Engineer: This site on a ParB-like nuclease domain-containing protein mixes aromatic rings, exposed backbone and charges of both signs. How does an 85-residue minibinder satisfy all three?

The target is: MIDKKINRKLDVSFNRKNYVLEPGDEYFPNGIFKFHITKLIEFIDKFPEKFQIVEIDVNEYHKYFCNEDMNSDYIKAADLKRPVILAEIAPDRLHHGYPSISNDYYSRGYNLIDGHHRLAKAKQEGQEHLKAYVIPMEQHIDFMYEGFDAYVEYWNSKLV

The starting binder is: MSEAERLFEIASRDLEEMYEALKNGKISRKQFDFLFEQLIDYLDFRYELAKKEDPDEELEKEFEQIRFIIIEMYEAYDQEMEAGK

Modelled complex:
């Protein structure tokens, strides 16, 4: 039952790349650990067959991931041809405070780390679905610029 | 510098960064709240680890103080957001 999560335990001694933010790089400050978005996107673009793309419900994701006062110029400039990025930040459900008990990715320990303005634009255009990369821990673990040790401790603390 | 003081410096910086991201529309309000809960969860985990290694009443007081200050910072950011609407 719970034993299958034990195979996903992280070890801080494993090899990982330490990316440094350069001027112009995109990043996502996920609290105690920080994603290097530019490097993640470069890897996805180089090996697109390795990454799962799904369609997400625009109305449900907009309720959770978009604020009402988002910058309208950034929304207008957003490129809807690029999938948004959902990254697994915890094994299984994150918290009781998430809306709905659906098996949707945001209730399954995933967070939106790229594409908030694309999501807002899709909502404004009345789209029902938007494409998203769904990236499990094993595929994004090498793309942090800060907080790897805290991430390992947090992830392992959520394993049962 | 103590472990608690170092964790406070890191946590306060992380919270400030999250608030800047919220103001810039990089994260949603619900993401900000969840990431704050994640931050507190992590501080509590580090406290329990430190307590097991070296139980100390003064250590407990330090962690409680840091936790309280971080929560006060969150509440101040929350008030600032509501006032800006």
């Amino acid at each position: 039952m719970i034993d299958k999560k034990i195979n996903r335990k992280l070890d801080v001694s494993f090899n990982r790349k330490n990316y440094v933010l350069e001027p112009g790089d995109e990043y996502f400050p996920n609290g105690i650990f920080k994603f290097h978005i530019t490097k993640l996107i470069e890897f996805i673009d180089k090996f697109p067959e390795k990454f799962q793309i799904v369609e997400i419900d625009v109305n449900e994701y907009h309720k959770y991931f978009c604020n009402e006062d988002m910058n309208s110029d950034y929304i207008k400039a957003a490129d809807l041809k690029r999938p948004v990025i959902l990254a697994e930040i915890a094994p299984d459900r994150l918290h009781h405070g998430y809306p709905s008990i659906s098996n949707d990715y945001y209730s399954r320990g995933y967070n939106l780390i790229d594409g908030h303005h694309r999501l807002a634009k899709a909502k404004q255009e009345g789209q029902e679905h938007l494409k998203a990369y769904v990236i499990p821990m094993e595929q994004h673990i090498d793309f942090m610029y800060e907080g790897f040790d805290a991430y390992v401790e947090y992830w392992n603390s959520k394993l049962v | 510098m103590s472990e608690a003081e170092r964790l406070f410096e890191i946590a306060s910086r992380d919270l400030e960064e999250m608030y800047e991201a919220l103001k810039n529309g990089k994260i949603s309000r619900k993401q900000f709240d969840f990431l704050f809960e994640q931050l507190i969860d992590y501080l509590d985990f580090r406290y329990e680890l430190a307590k097991k290694e070296d139980p100390d009443e003064e250590l407990e007081k330090e962690f409680e103080q840091i936790r309280f200050i971080i929560i006060e910072m969150y509440e101040a950011y929350d008030q600032e957001m509501e006032a800006g609407k």

Analyst: The structures are modeled, so every binding effect here is predicted, not measured.

Engineer: Is the binder with K26E and F34Y predicted to be stronger or weaker than the start?

Analyst: Neither, so the start remains the current lead. E26 keeps the backbone hydrogen bond to target H116 but loses target Y27 and P29. Y34 gives up packing against target I89 and Y98. The contacts don't explain the tie.

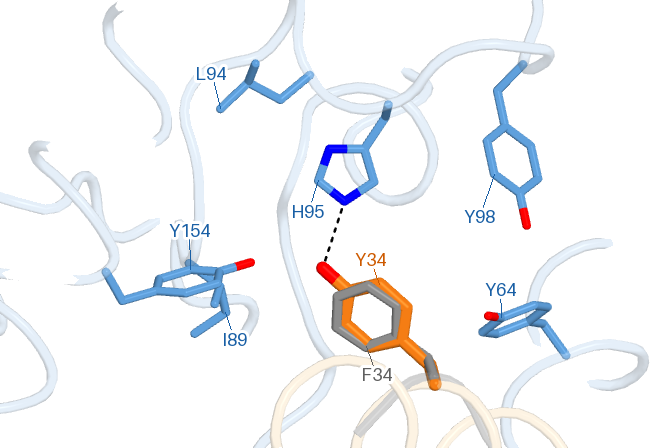
F34Y near target I89 and Y98, with the old side chain gray, the new orange and target residues blue. Here and below, any dashes link polar atoms that lie close in one sampled model; the description keeps to bonds found in a majority of the models.

Engineer: Can F34H with D41R out-bind the current lead?

Analyst: No, it is predicted to fall far short, with no reliable placement. Binder D41 pairs with target K158, so arginine may bring repulsion, though losing the phenylalanine could also matter.

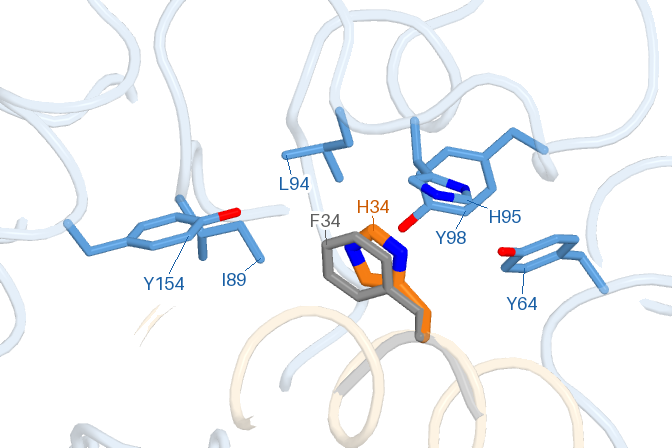
F34H, overlaid on the earlier pose, near target I89 and Y98.

Engineer: Would D41E with M81Y bind better or worse?

Analyst: Better, by prediction, making this the current lead. The longer E41 keeps the salt bridge to target K158, while Y81 grazes target N67 where methionine has no steady contact. Neither clearly explains the gain.

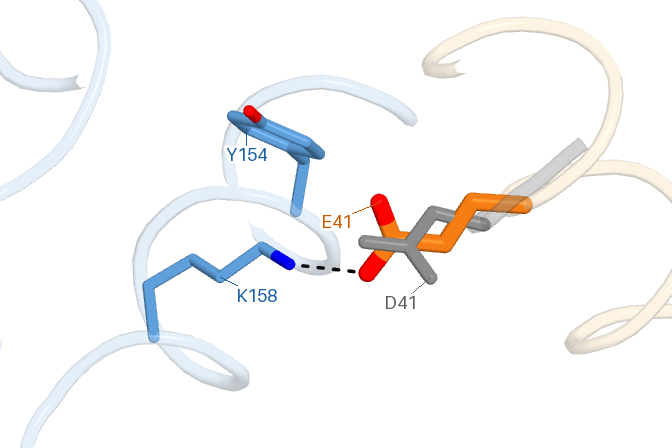
D41E beside target Y154 and K158.

Engineer: Is L35Q with Y42L beneficial, detrimental or neutral?

Analyst: Detrimental in the model. In helix 2, Q35 adds hydrogen bonds to target N111 and the P29 backbone. L42 still meets target I32 and A150 and adds Y154, but losing the broad aromatic ring may outweigh these gains.

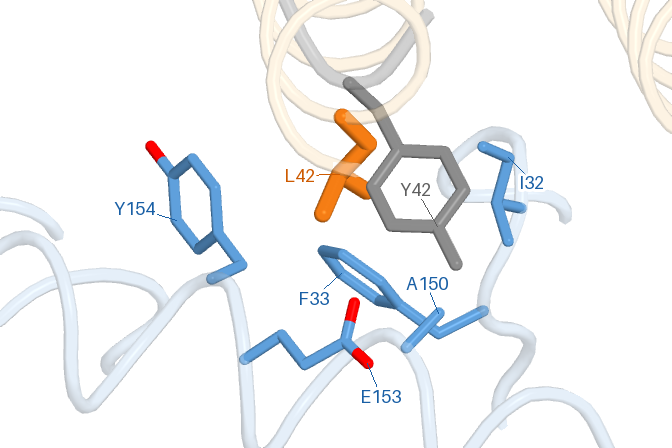
Y42L among target I32, A150 and Y154.

Engineer: Would you keep or drop N24L, I27M, Q31F and Q38H?

Analyst: Drop them; predicted binding suffers badly, and no dependable pose emerges. Phenylalanine cannot reproduce binder Q31's hydrogen bonds to target N111, H116 and the L112 backbone, one plausible cause among four edits.

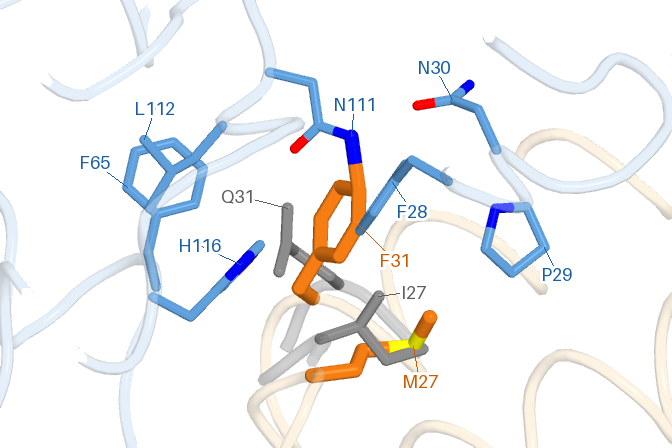
Q31F and I27M near target F28, N111 and H116.

Engineer: Do G25Y, S28A, Q31A and L35F compromise binding?

Analyst: Yes, severely, in a prediction that leaves the pose uncertain. The alanines remove the binder's Q31 amide and S28 hydroxyl. S28 hydrogen-bonds to target Y64's backbone, so lost polar anchoring may contribute.

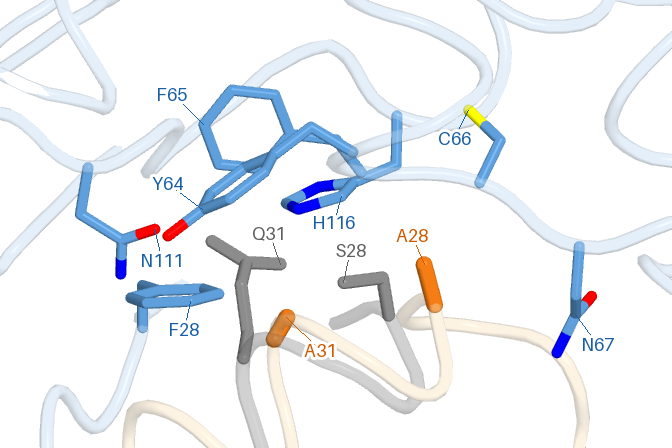
S28A and Q31A near target Y64, F65 and N111.

Engineer: Is the I27L, L35Q design a stronger or weaker binder?

Analyst: Stronger, as modeled, and it becomes the current lead. Loop residue L27 stays against target F28 and gains a backbone hydrogen bond to target N67. Q35 again bonds to target P29 and N111, which leucine's side chain cannot do. That suggests Y42L causes the earlier loss.

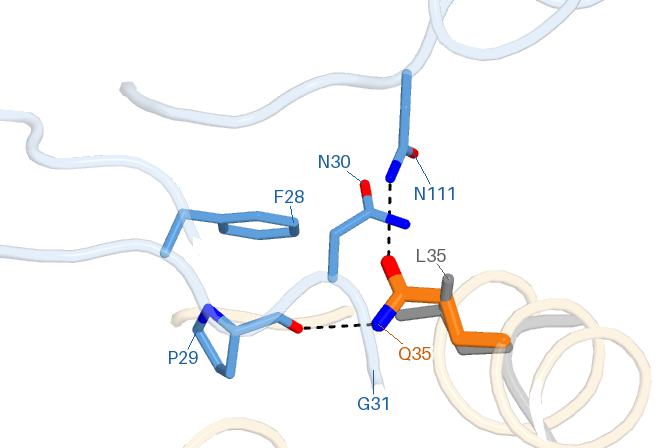
L35Q beside target P29, N30 and N111.

Engineer: Can Q35P with F45Y beat the current lead?

Analyst: No, predicted binding falls far short. Proline forfeits those glutamine hydrogen bonds and probably strains helix 2. Binder position 45 also shifts its packing from target E153 to S157.

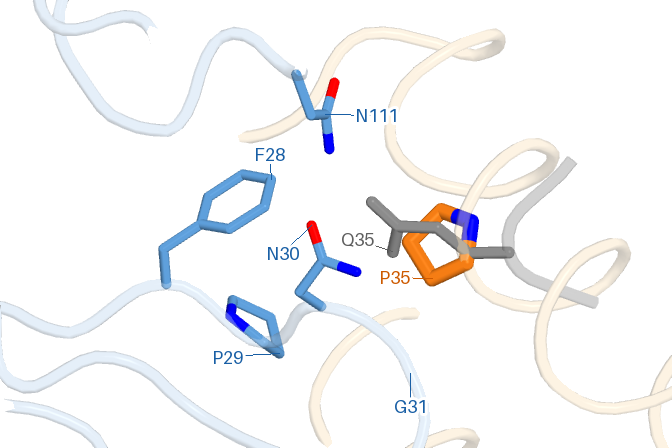
Q35P beside target P29, N30 and N111.

Engineer: Would E17D with Q79R bind better or worse?

Analyst: About the same, by prediction, so neither carries forward. In helix 1, the shorter D17 retains the salt bridge to target K34. Binder position 79 has no lasting contact either way.

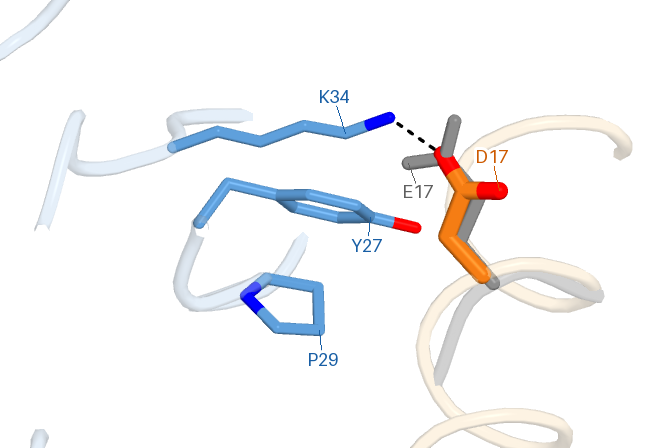
E17D near target Y27 and K34.

Engineer: Which label fits D14N with L27I: beneficial, detrimental or neutral?

Analyst: Strongly detrimental, as computed. N14 trades a salt bridge with target K34 for hydrogen bonds to it and target G31. I27 loses target F28 and N67, perhaps because branching near the backbone disturbs the loop. Either edit could be responsible.

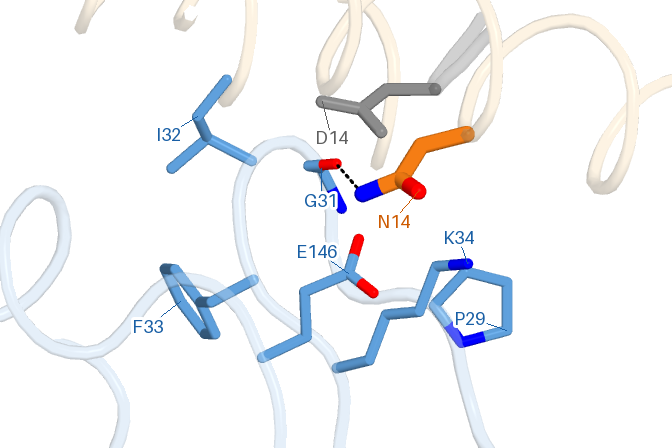
D14N near target G31, K34 and E146.

Engineer: Keep or drop R29Y with K85R?

Analyst: Either way; predicted binding hardly shifts, and the current lead stays. Binder position 29 bonds to target N67 through its backbone, which tyrosine preserves. The binder's terminal residue only brushes the target in both forms.

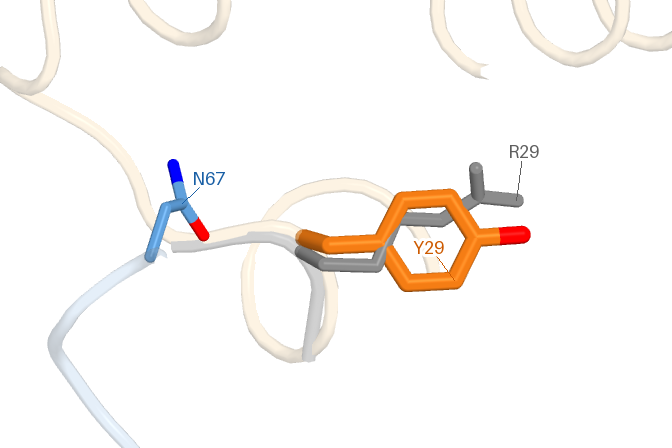
R29Y beside target N67.

Engineer: Does E17Y with R46N compromise binding?

Analyst: Yes, the predicted loss is large. Two salt bridges disappear, from binder E17 to target K34 and binder R46 to target E153. Y17's new contacts with target Y27 and P29 apparently cannot compensate.

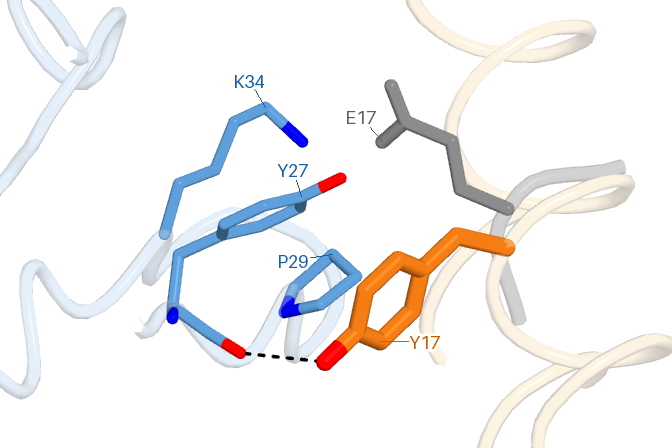
E17Y near target Y27, P29 and K34.

Engineer: Do L22Q, S28T, Q38E and R46M make a stronger or weaker binder?

Analyst: A far weaker one, by prediction, without a trustworthy pose. Methionine cannot form the salt bridge to target E153, and threonine may crowd the loop against target Y64 and F65. The four effects can't be separated.

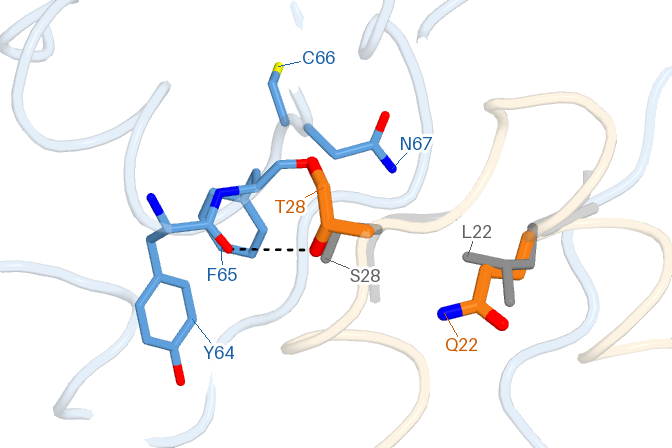
S28T and L22Q near target Y64, F65 and N67.

Engineer: Can E17K, A21V, K26R and S28V out-bind the current lead?

Analyst: No, this design is expected to fall far short, and its placement is unresolved. K17 would put positive charge near target K34, and V28 lacks a hydroxyl for target Y64's backbone. Both are plausible liabilities.

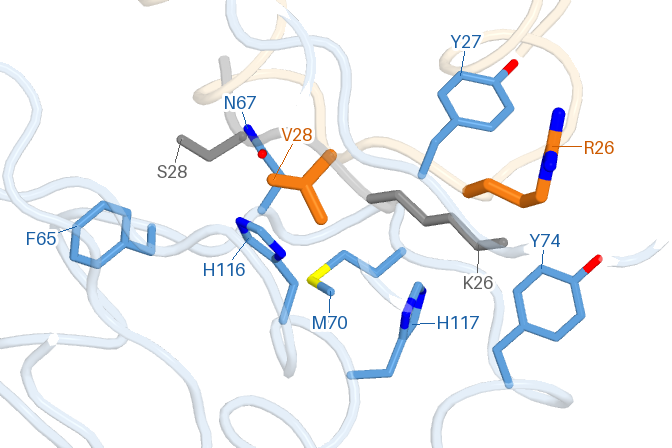
S28V and K26R near target Y27, F65 and H116.

Engineer: Would I10Y, D14Q, Q38M and L39I bind better or worse?

Analyst: Better, in the prediction, and all four carry forward. Y10 reaches target I32, adding packing and a hydrogen bond to its backbone. M38 gives up hydrogen bonds to target N30 and Y154 and lies against target I32 and Y154, while I39 keeps target I32 and adds G31. Nonpolar coverage there may outweigh the salt bridge to target K34 lost with D14Q, though no edit is isolated.

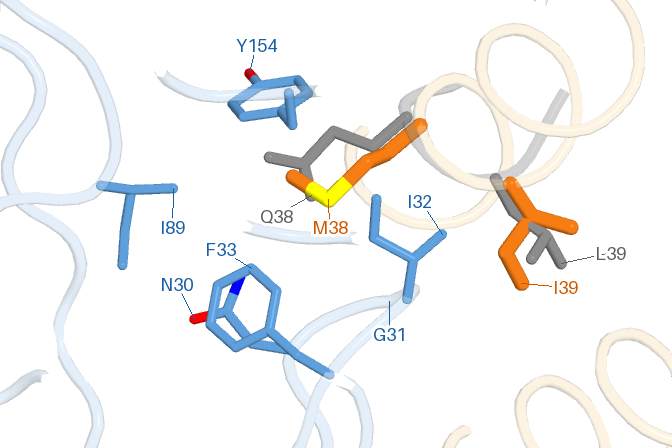
Q38M and L39I around target G31, I32 and Y154.

Engineer: Which design is best overall?

Analyst: That one, predicted to bind far better than the start. It carries I10Y, D14Q, I27L, L35Q, Q38M, L39I, D41E and M81Y.

Its sequence is: MSEAERLFEYASRQLEEMYEALKNGKLSRKQFDFQFEMIIEYLDFRYELAKKEDPDEELEKEFEQIRFIIIEMYEAYDQEYEAGK

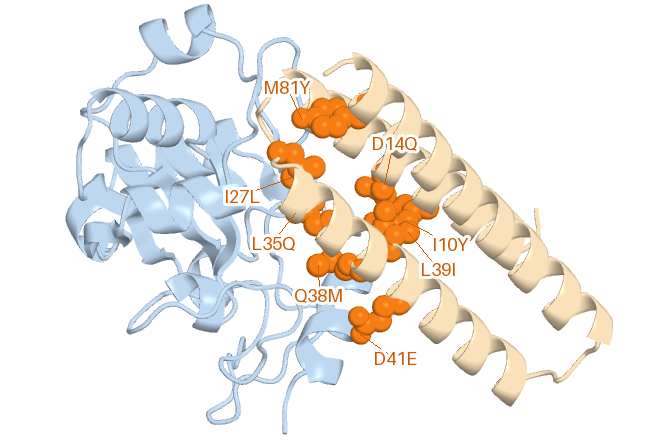
The final complex, with the target pale blue, the binder pale orange and side chains differing from the start as orange spheres.

Engineer: What does this target want from a binder?

Analyst: The predictions favor a polar center: binder S28 at target Y64's backbone, and glutamines at 31 and 35 around target N111. They favor leucine at 27 against target F28, and tyrosines at 10 and 42 with nonpolar 38 and 39 around target I32. They also favor acids at 17 and 41 and arginine at 46, facing target K34, K158 and E153 respectively.

Because the edits come in groups, these preferences are inferences. The changes to avoid appear to be reversing those charges, putting proline in helix 2, removing the ring at 42, and stripping hydrogen-bonding groups from 28 and 31.